# A helical minibinder against a CHRD domain protein

The target was a CHRD domain-containing protein from an Acidobacteriota bacterium.

Target sequence: MMARTRQPATGTMVHGLAVWGVLGLFVGTPHAQDEEQFRGRLSVLPVDFATAPTMSGSGEAHATFADSMLVVTGRFEGLSSRATVAHLHRAPPARRGPVAFTLEVTSGISGTVGGTFELNPAETRTLRESGYYVQIHTETNDAGEIRGWLMPR

Starting binder, 71 residues: MYKEILELQKKLKYIMGDDDPDNVTDEEVKDALNSARKLRKKLKKSSDKSPLAKYARKILRSFLRNFGGID

The two are predicted to dock like this:
């Protein structure tokens, strides 16, 4: 099962062409119509004594979903070493799973995380079933240090 | 107390390890949650300050904060 890194859908095209030059076209504020909200607390979830002493940190992730577009934003602090990469992983809550998408992340012990992705119907269903978690990896904990599931709000 | 902590760690490692999530059932997650709640209650009443008990409290706080309401 290869993790797929999806590029964020670049919204630039939508902005330039679908905009208000066309009668009745609603490129819409995601805020006003079918927008779904998701939230996750990022925390250390160590399940092994070998790694627990070296893991620290906390954060919060938010996501909105509208028009097939998932927008993830988040912040983190207090990592044991600097963040190196972040992902959305696919698994039901309290279980681990493969990489689904690659997020952008600040290279530091604190910073931000996020990305924008166009989802297909299966991915949308996974999102609505709380099947994605944000995970931040660090120099010391390259298998992941903090994580949290995006839960519907 | 020592055995209970190690047994819970085995359960948590099983459900949240790098294994395929399809091999873990909802019942197994619920069992781990129930075990975690019971152990946290015991640890709150305990004066055990050993390194094992300290890490168990940290793990239980994080796990139950994140998943205590999914069952």
């Amino acid at each position: 099962m290869m993790a797929r890194t999806r590029q964020p859908a670049t919204g630039t095209m939508v902005h330039g062409l679908a905009v208000w030059g066309v009668l009745g076209l609603f490129v819409g504020t995601p805020h006003a119509q079918d927008e779904e909200q998701f939230r996750g607390r990022l925390s250390v979830l160590p399940v092994d004594f070998a790694t627990a002493p070296t893991m620290s940190g906390s954060g919060e992730a938010h996501a909105t979903f509208a028009d097939s577009m998932l927008v993830v934003t988040g912040r983190f602090e207090g990592l044991s070493s600097r963040a190196t990469v972040a992902h959305l992983h696919r698994a039901p809550p309290a279980r681990r799973g493969p990489v689904a998408f690659t997020l952008e992340v600040t290279s530091g012990i604190s910073g931000t995380v996020g990305g924008t992705f166009e989802l297909n119907p299966a991915e949308t269903r996974t999102l609505r079933e709380s099947g994605y978690y944000v995970q931040i990896h660090t120099e010391t904990n390259d298998a992941g240090e903090i994580r949290g599931w995006l839960m519907p709000r | 107390m020592y055995k209970e902590i190690l047994e819970l760690q085995k359960k948590l490692k099983y459900i949240m390890g790098d294994d395929d999530p399809d091999n873990v059932t909802d019942e197994e997650v619920k069992d781990a949650l129930n075990s975690a709640r019971k152990l946290r209650k015991k640890l709150k009443k305990s004066s055990d300050k050993s390194p094992l008990a300290k890490y168990a409290r940290k793990i239980l706080r994080s796990f139950l904060r994140n998943f205590g309401g999914i069952d």

Structures and binding effects alike came from computed models of the complex, not from measurement.

The binder's first and third helices flanked the target's Val47 and Phe49, and the third continued across strand residues Arg41, Ser43 and Trp149. Its first loop and second helix met the target's Ala91–Gly97 loop, forming salt bridges with Arg95 and Arg96. Each design was built from, and compared with, the best so far, called the reference.

## Design 1

G17Q and D18Q replaced a glycine grazing the target's Arg96 and an aspartate paired with it; V29Y replaced a helix 2 valine against target Arg95. With these applied, predicted binding went down. No reliable pose emerged, leaving the cause open.

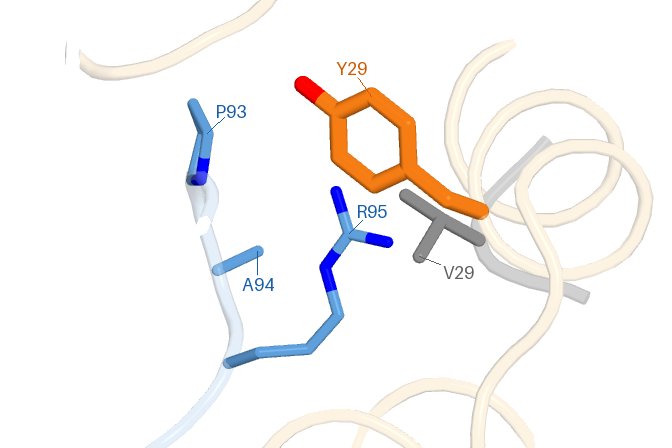
V29Y near target Pro93, Ala94 and Arg95, with the old side chain gray, the new orange and target residues blue, as in all close-ups. Here and below, any dashes link polar atoms that lie close in one sampled model; the description keeps to bonds found in a majority of the models.

## Design 2

M16D replaced a helix 1 methionine against the target's Leu45 and Trp149. In helix 3, L52I replaced a leucine on target Phe49, and N66Q an asparagine hydrogen-bonded to target Ser43. This binder ended up binding far better in the prediction and became the reference.

Asp16 formed a salt bridge with target Arg147, while Ile52 stayed on Phe49. Gln66, one methylene longer than asparagine, hydrogen-bonded to the target's Ser43, Val44 and Arg147, and backbone to backbone with Trp149. This polar network plausibly explained the gain, though no replacement was tested alone.

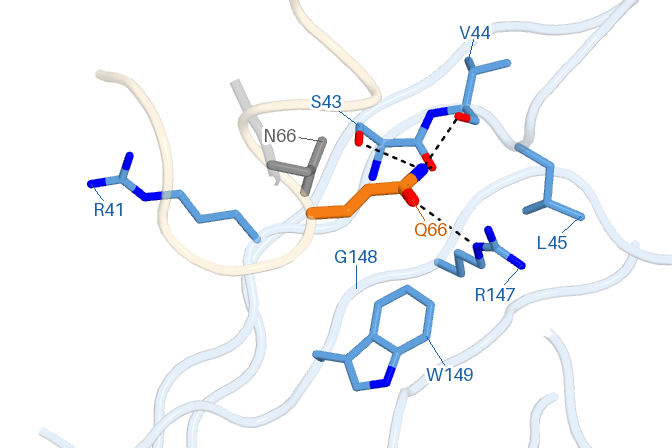
N66Q among target Ser43, Val44, Arg147 and Trp149.

## Design 3

L6F and A56R altered residues touching and skimming the target's Phe49, and Q66W replaced the networked glutamine. They likely made a far looser binder. The pose shifted, Trp66 retained little of the hydrogen bonding, and binder Asp16 lost its salt bridge. An indole probably could not satisfy the amide's partners.

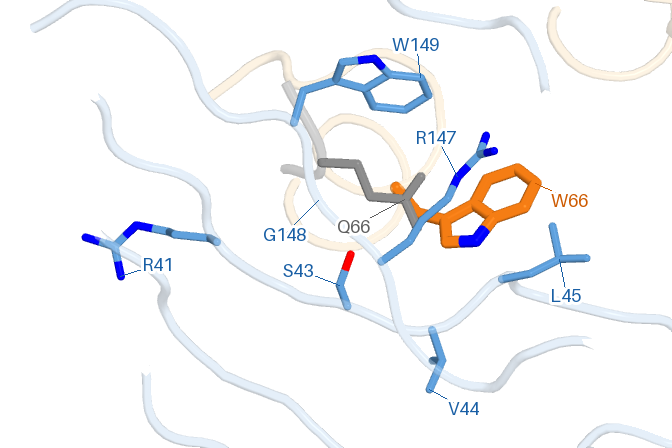
Q66W among target Ser43, Val44, Leu45 and Arg147.

## Design 4

I5G removed a side chain from the target's Phe49, P21D a loop proline from target Ala91, Pro92, Arg95 and Gly97, and D26V a salt bridge with Arg95. Once they were applied, predicted binding fell sharply. The binder shifted and no new residue held contact, suggesting that its grip on the arginine-bearing loop had weakened.

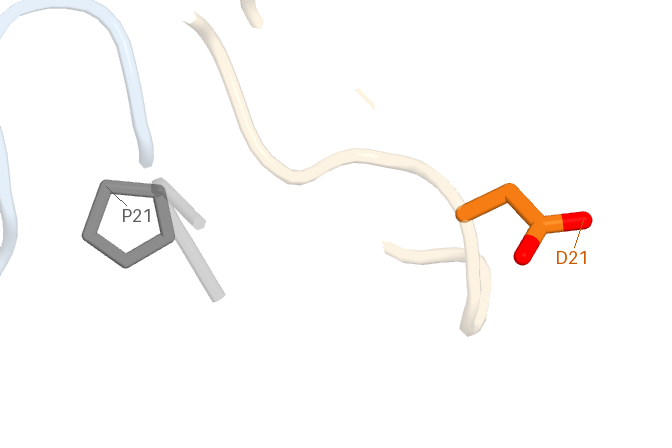
P21D, with the old binder laid onto the new pose and no target residue close enough to draw.

## Design 5

V29D changed the valine on target Arg95, I59W an isoleucine brushing target Val47, and R65D an arginine near the like-charged target Arg41. Here the binder ended up far worse in modelled binding. Although both aspartates looked complementary in charge, the complex had no dependable pose to interpret.

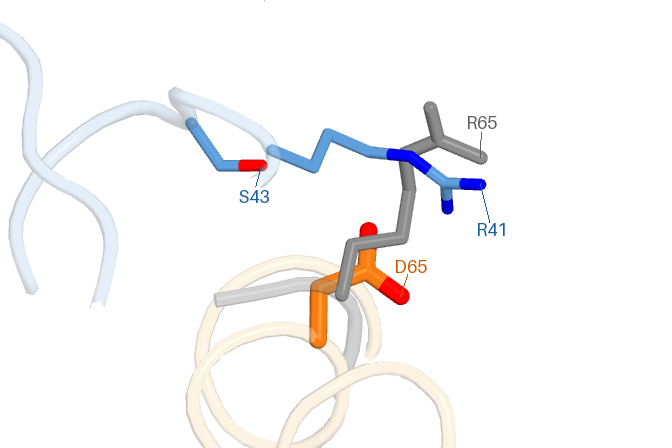
R65D near target Arg41 and Ser43.

## Design 6

V29P again replaced the valine on target Arg95; G68W and D71Y altered tail residues with little target contact. These likely made the binder much looser. Pro29 met target Ala94 and Trp68 met target Arg41, but binder Gln66 lost its backbone bond to Trp149. Proline may also have strained helix 2.

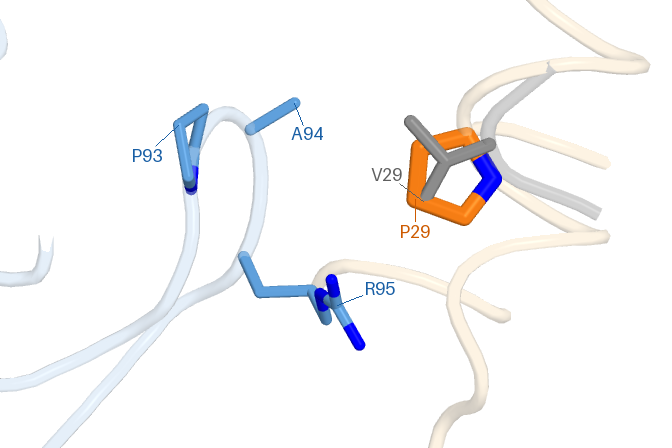
V29P beside target Pro93, Ala94 and Arg95.

## Design 7

K13P replaced a helix 1 lysine paired with target Asp48, R65Q the arginine near target Arg41, and I70Y a free tail residue. With them, computed binding dropped steeply. Gln65 bonded to target Ser43, but the salt bridges from binder positions 13 and 16 vanished. Proline, lacking a backbone NH, may have distorted their helix.

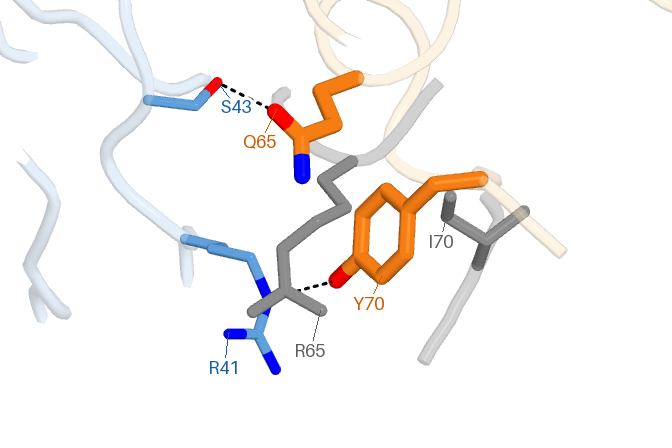
R65Q and I70Y near target Arg41 and Ser43.

## Design 8

V29Q replaced the valine on target Arg95, Y55V a helix 3 tyrosine against target Phe49 and Ala52, and S62I a serine with a backbone bond to target Ser43. As for this set, predicted binding ended up worse. Gln29 bonded to Arg95, but Val55 no longer reached Ala52 and binder Gln66 lost part of its network, perhaps disturbed by the bulkier Ile62.

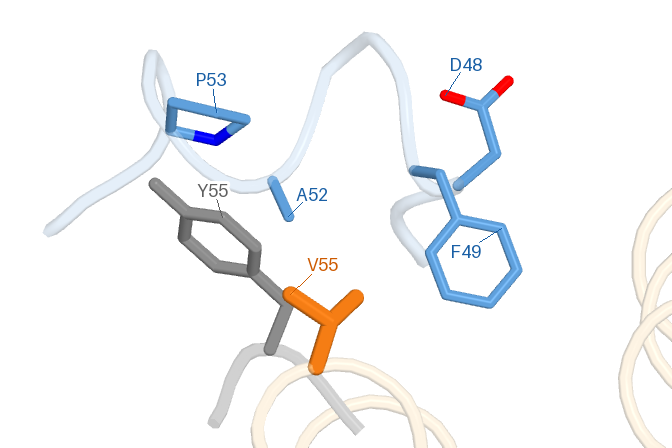
Y55V beside target Phe49 and Ala52.

## Design 9

L6I changed a leucine on target Phe49, and P21A the proline lying along the target's Ala91–Gly97 loop. The pair likely made the binder neither tighter nor looser. Ile6 left the interface and Ala21 kept only Arg95, so the lost contacts seemed dispensable.

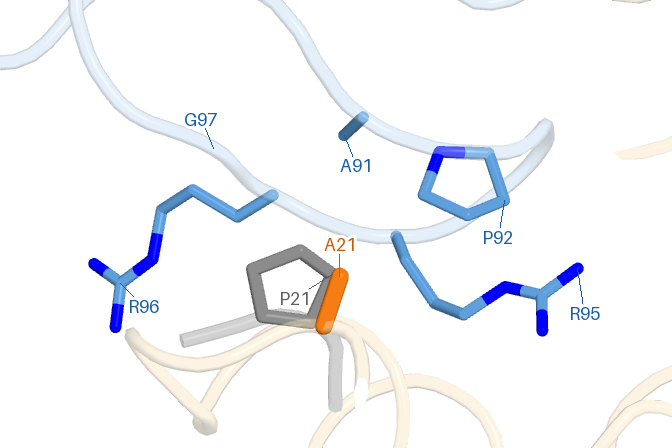
P21A beside target Ala91, Pro92, Arg95 and Gly97.

## Design 10

L12E replaced a leucine grazing target Pro46, Y55N the tyrosine on target Phe49 and Ala52, and Q66H the networked glutamine. When these were applied, predicted binding went far down. The pose moved, and His66 hydrogen-bonded only to target Arg147. Like tryptophan, it seemed a poor substitute for the flexible amide.

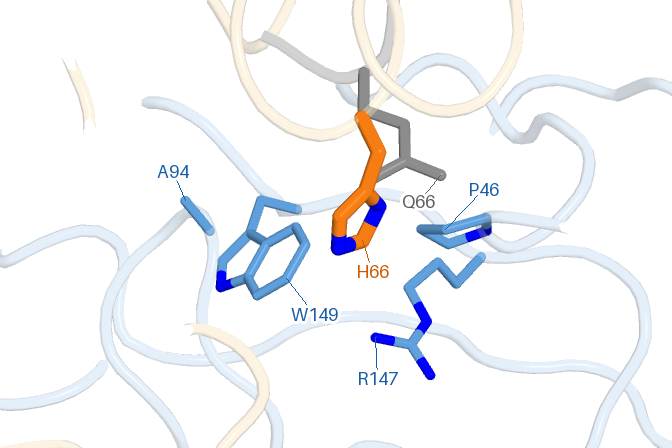
Q66H near target Pro46, Arg147 and Trp149, with the old binder laid onto the new pose.

## Design 11

L6F replaced the leucine on target Phe49, and F67T a helix 3 phenylalanine against target Pro93, Ala94 and Trp149. The binder ended up binding better in the model and became the reference. Phe6 made no lasting contact, Thr67 kept Ala94 and Trp149, and binder Tyr55 gained a bond to the Phe49 backbone. The smaller residue 67 may have eased seating, but its effect was not isolated.

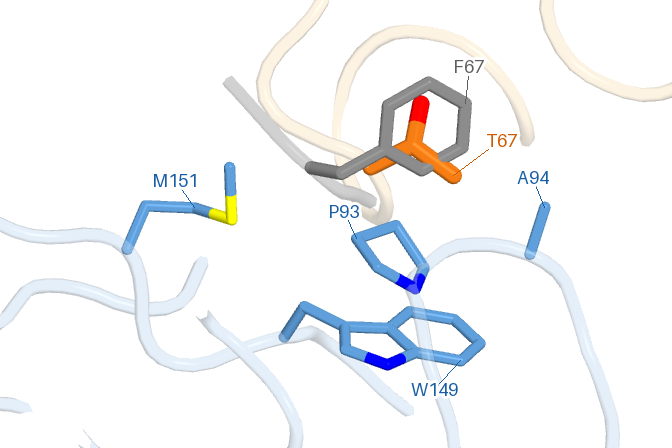
F67T among target Pro93, Ala94 and Trp149.

## Design 12

P21S replaced the loop proline, Y55F the tyrosine now bonded to the target's Val47 and Phe49 backbone, and D71E a terminal residue with a backbone bond to target Arg41. These likely left affinity about unchanged. Ser21 kept only target Arg95 and Glu71 came free. Phe55 lost the hydrogen bonds but kept the packing, suggesting that the ring mattered more than the hydroxyl.

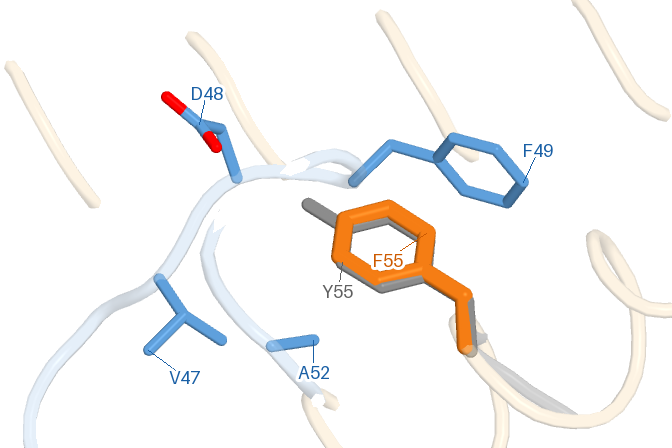
Y55F against target Val47, Asp48, Phe49 and Ala52.

## Design 13

D19Q replaced a loop aspartate paired with target Arg96, Y55E the tyrosine on target Phe49, and R65E the arginine against target Arg41. With these in place, predicted binding declined. Glu65 gained a salt bridge to Arg41, but Gln19 lost one and Glu55 touched only target Pro53. The new ion pair apparently could not offset those losses.

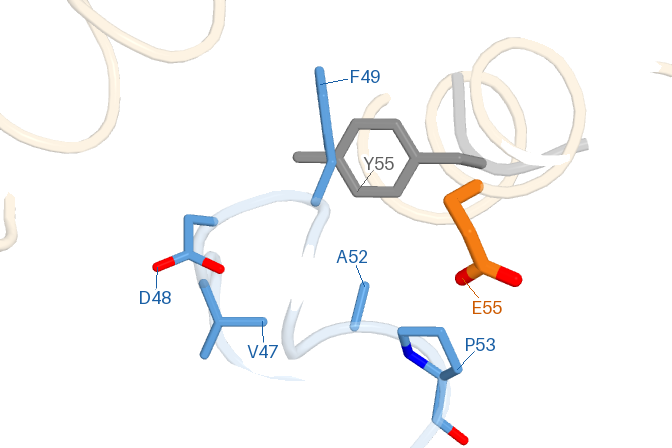
Y55E near target Phe49, Ala52 and Pro53.

## Design 14

L8M changed a helix 1 residue outside the interface, and P51K a helix 3 proline on target Phe49. As for these, modelled binding ended up about as before. Met8 stayed clear, and Lys51 still met Phe49, presumably through its methylenes.

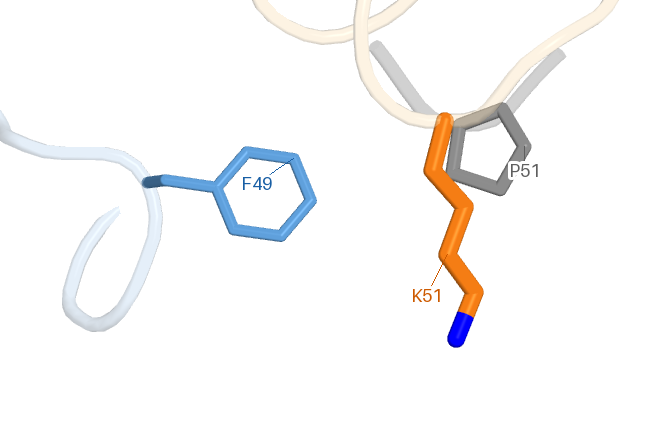
P51K beside target Phe49.

## Design 15

Q9E replaced a helix 1 glutamine bonded to target Asp48, D16M the aspartate paired with target Arg147, and A53M a residue away from the target. They likely made a looser binder. Glu9 bonded to the target's Phe49 backbone, but restoring Met16 removed the salt bridge, the most plausible cost.

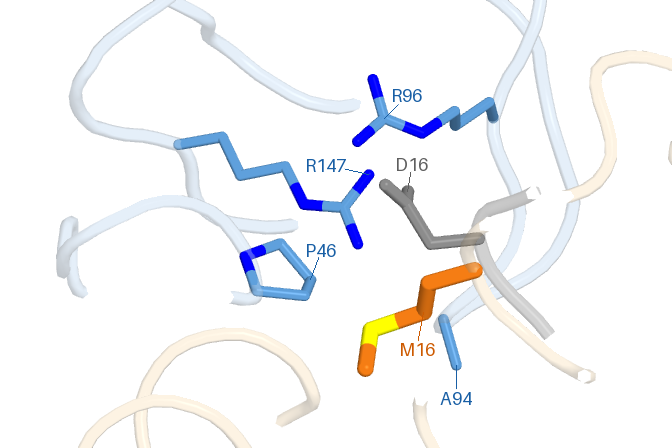
D16M among target Pro46, Arg96 and Arg147.

## Design 16

Q9E recurred at the glutamine bonded to target Asp48, with I15L and V29T at residues resting on target Ala94 and Arg95. When these were applied, predicted binding went up, giving a new reference.

Glu9 again bonded to the Phe49 backbone, Leu15 paired backbone to backbone with target Arg96, and Thr29 bonded to Arg95. Binder Pro21 and Thr25 added backbone bonds to Arg95. Threonine offered a hydroxyl within valine's shape, and the closer hold on this loop probably helped, though credit could not be divided.

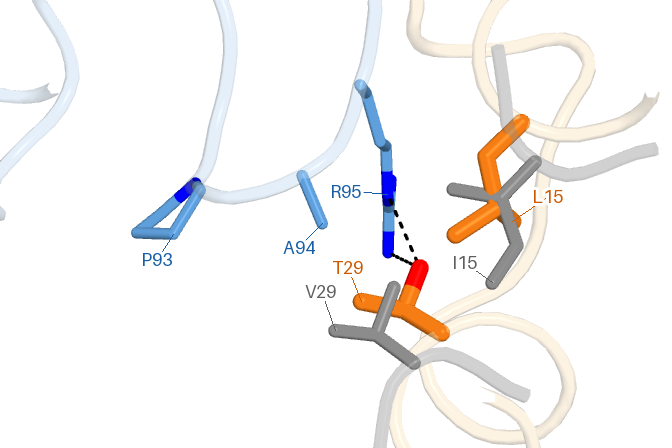
I15L and V29T beside target Pro93, Ala94 and Arg95.

## Design 17

S35A and K49N altered binder residues outside the interface, and P51K the proline on target Phe49. This binder ended up with about the same predicted affinity. Lys51 only brushed Phe49, again suggesting a peripheral position.

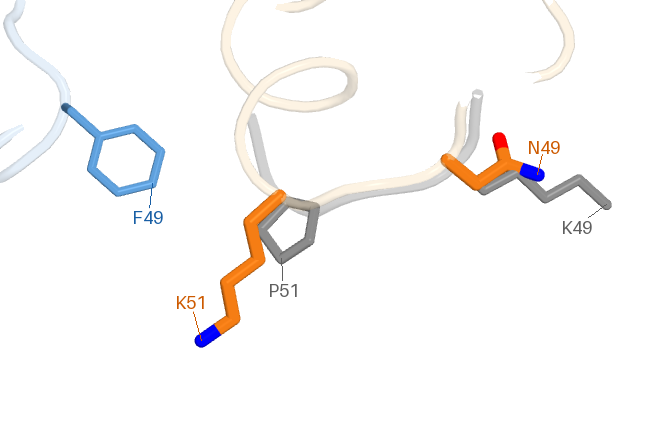
P51K and K49N near target Phe49.

## Design 18

T25I replaced a loop threonine with a backbone bond to target Arg95, I52F the isoleucine on target Phe49, and R65A the arginine against target Arg41. These likely loosened the binder. Phe52 kept its contact, but Ala65 scarcely reached the target, and backbone bonds from binder positions 15, 21 and 25 disappeared. A weaker hold on the target loop may have been responsible.

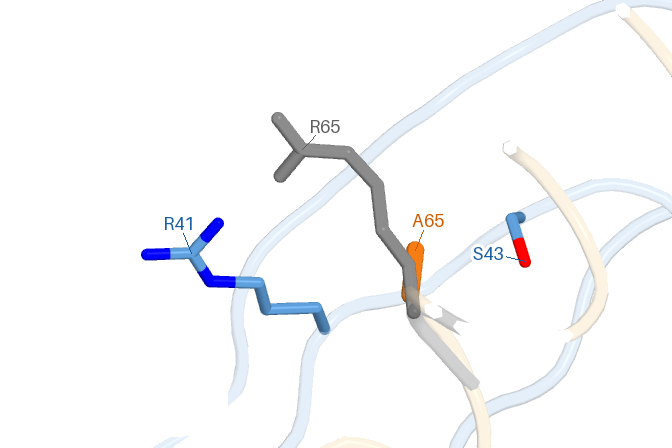
R65A near target Arg41 and Ser43.

## Design 19

E9K replaced the glutamate bonded to the target's Phe49 backbone, F63Y a phenylalanine on target Ala94, and R65F the arginine against target Arg41. With these applied, computed binding went down. Tyr63 stayed on Ala94, but Phe65 only grazed Arg41, and both Lys9 and binder Tyr55 lacked their bonds to Phe49, a possible cause.

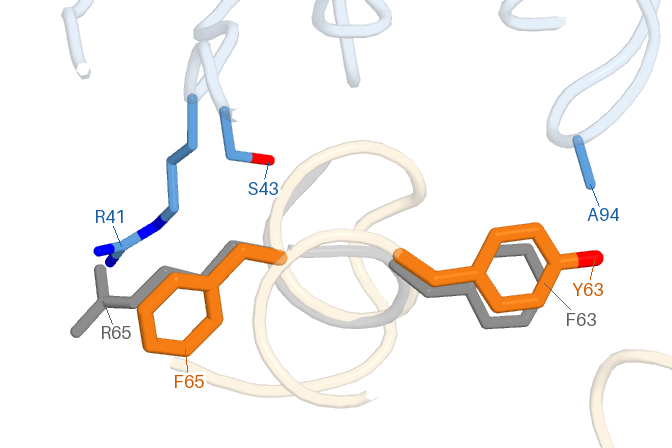
R65F and F63Y near target Arg41, Ser43 and Ala94.

## The resulting binder

Design 16 was best overall, carrying L6F, Q9E, I15L, M16D, V29T, L52I, Q66 from N66Q, and F67T. Its interface was confidently modelled, and its predicted binding was far better than the start's.

Final sequence: MYKEIFELEKKLKYLDGDDDPDNVTDEETKDALNSARKLRKKLKKSSDKSPIAKYARKILRSFLRQTGGID

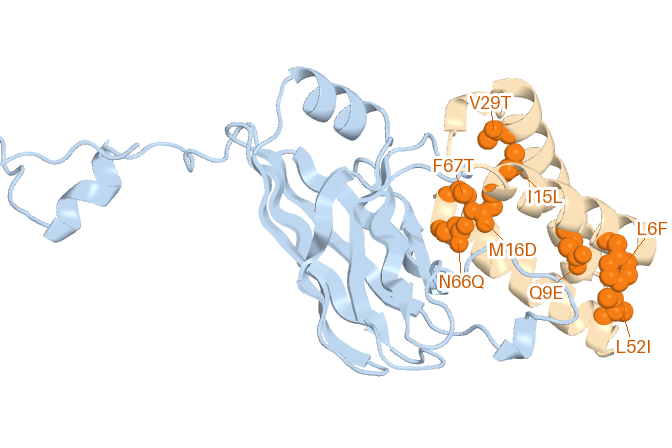
The whole final complex, with the target pale blue, the binder pale orange and side chains differing from the start as orange spheres.

## What the target wanted

The predictions favored a polar core: glutamine at binder position 66 to bond across the target's Ser43, Val44, Arg147 and Trp149, aspartate at 16 to pair with Arg147, and threonine at 67 beside Trp149. Around the target's Arg95 and Arg96, they favored binder aspartates at 19 and 26, leucine at 15, and threonines at 25 and 29. Near the target's Asp48 and Phe49, they favored an aromatic ring at binder position 55, isoleucine at 52, lysine at 13 and glutamate at 9. Binder positions 6 and 51 were tolerant, and 21 accepted small neutral residues.

The predictions disfavored designs with rings at 66, nonaromatic residues at 55, or proline at 13 or 29. Every design that replaced binder Arg65 also fared worse, despite its like charge with target Arg41. Because replacements always came in groups, these preferences remained inferences.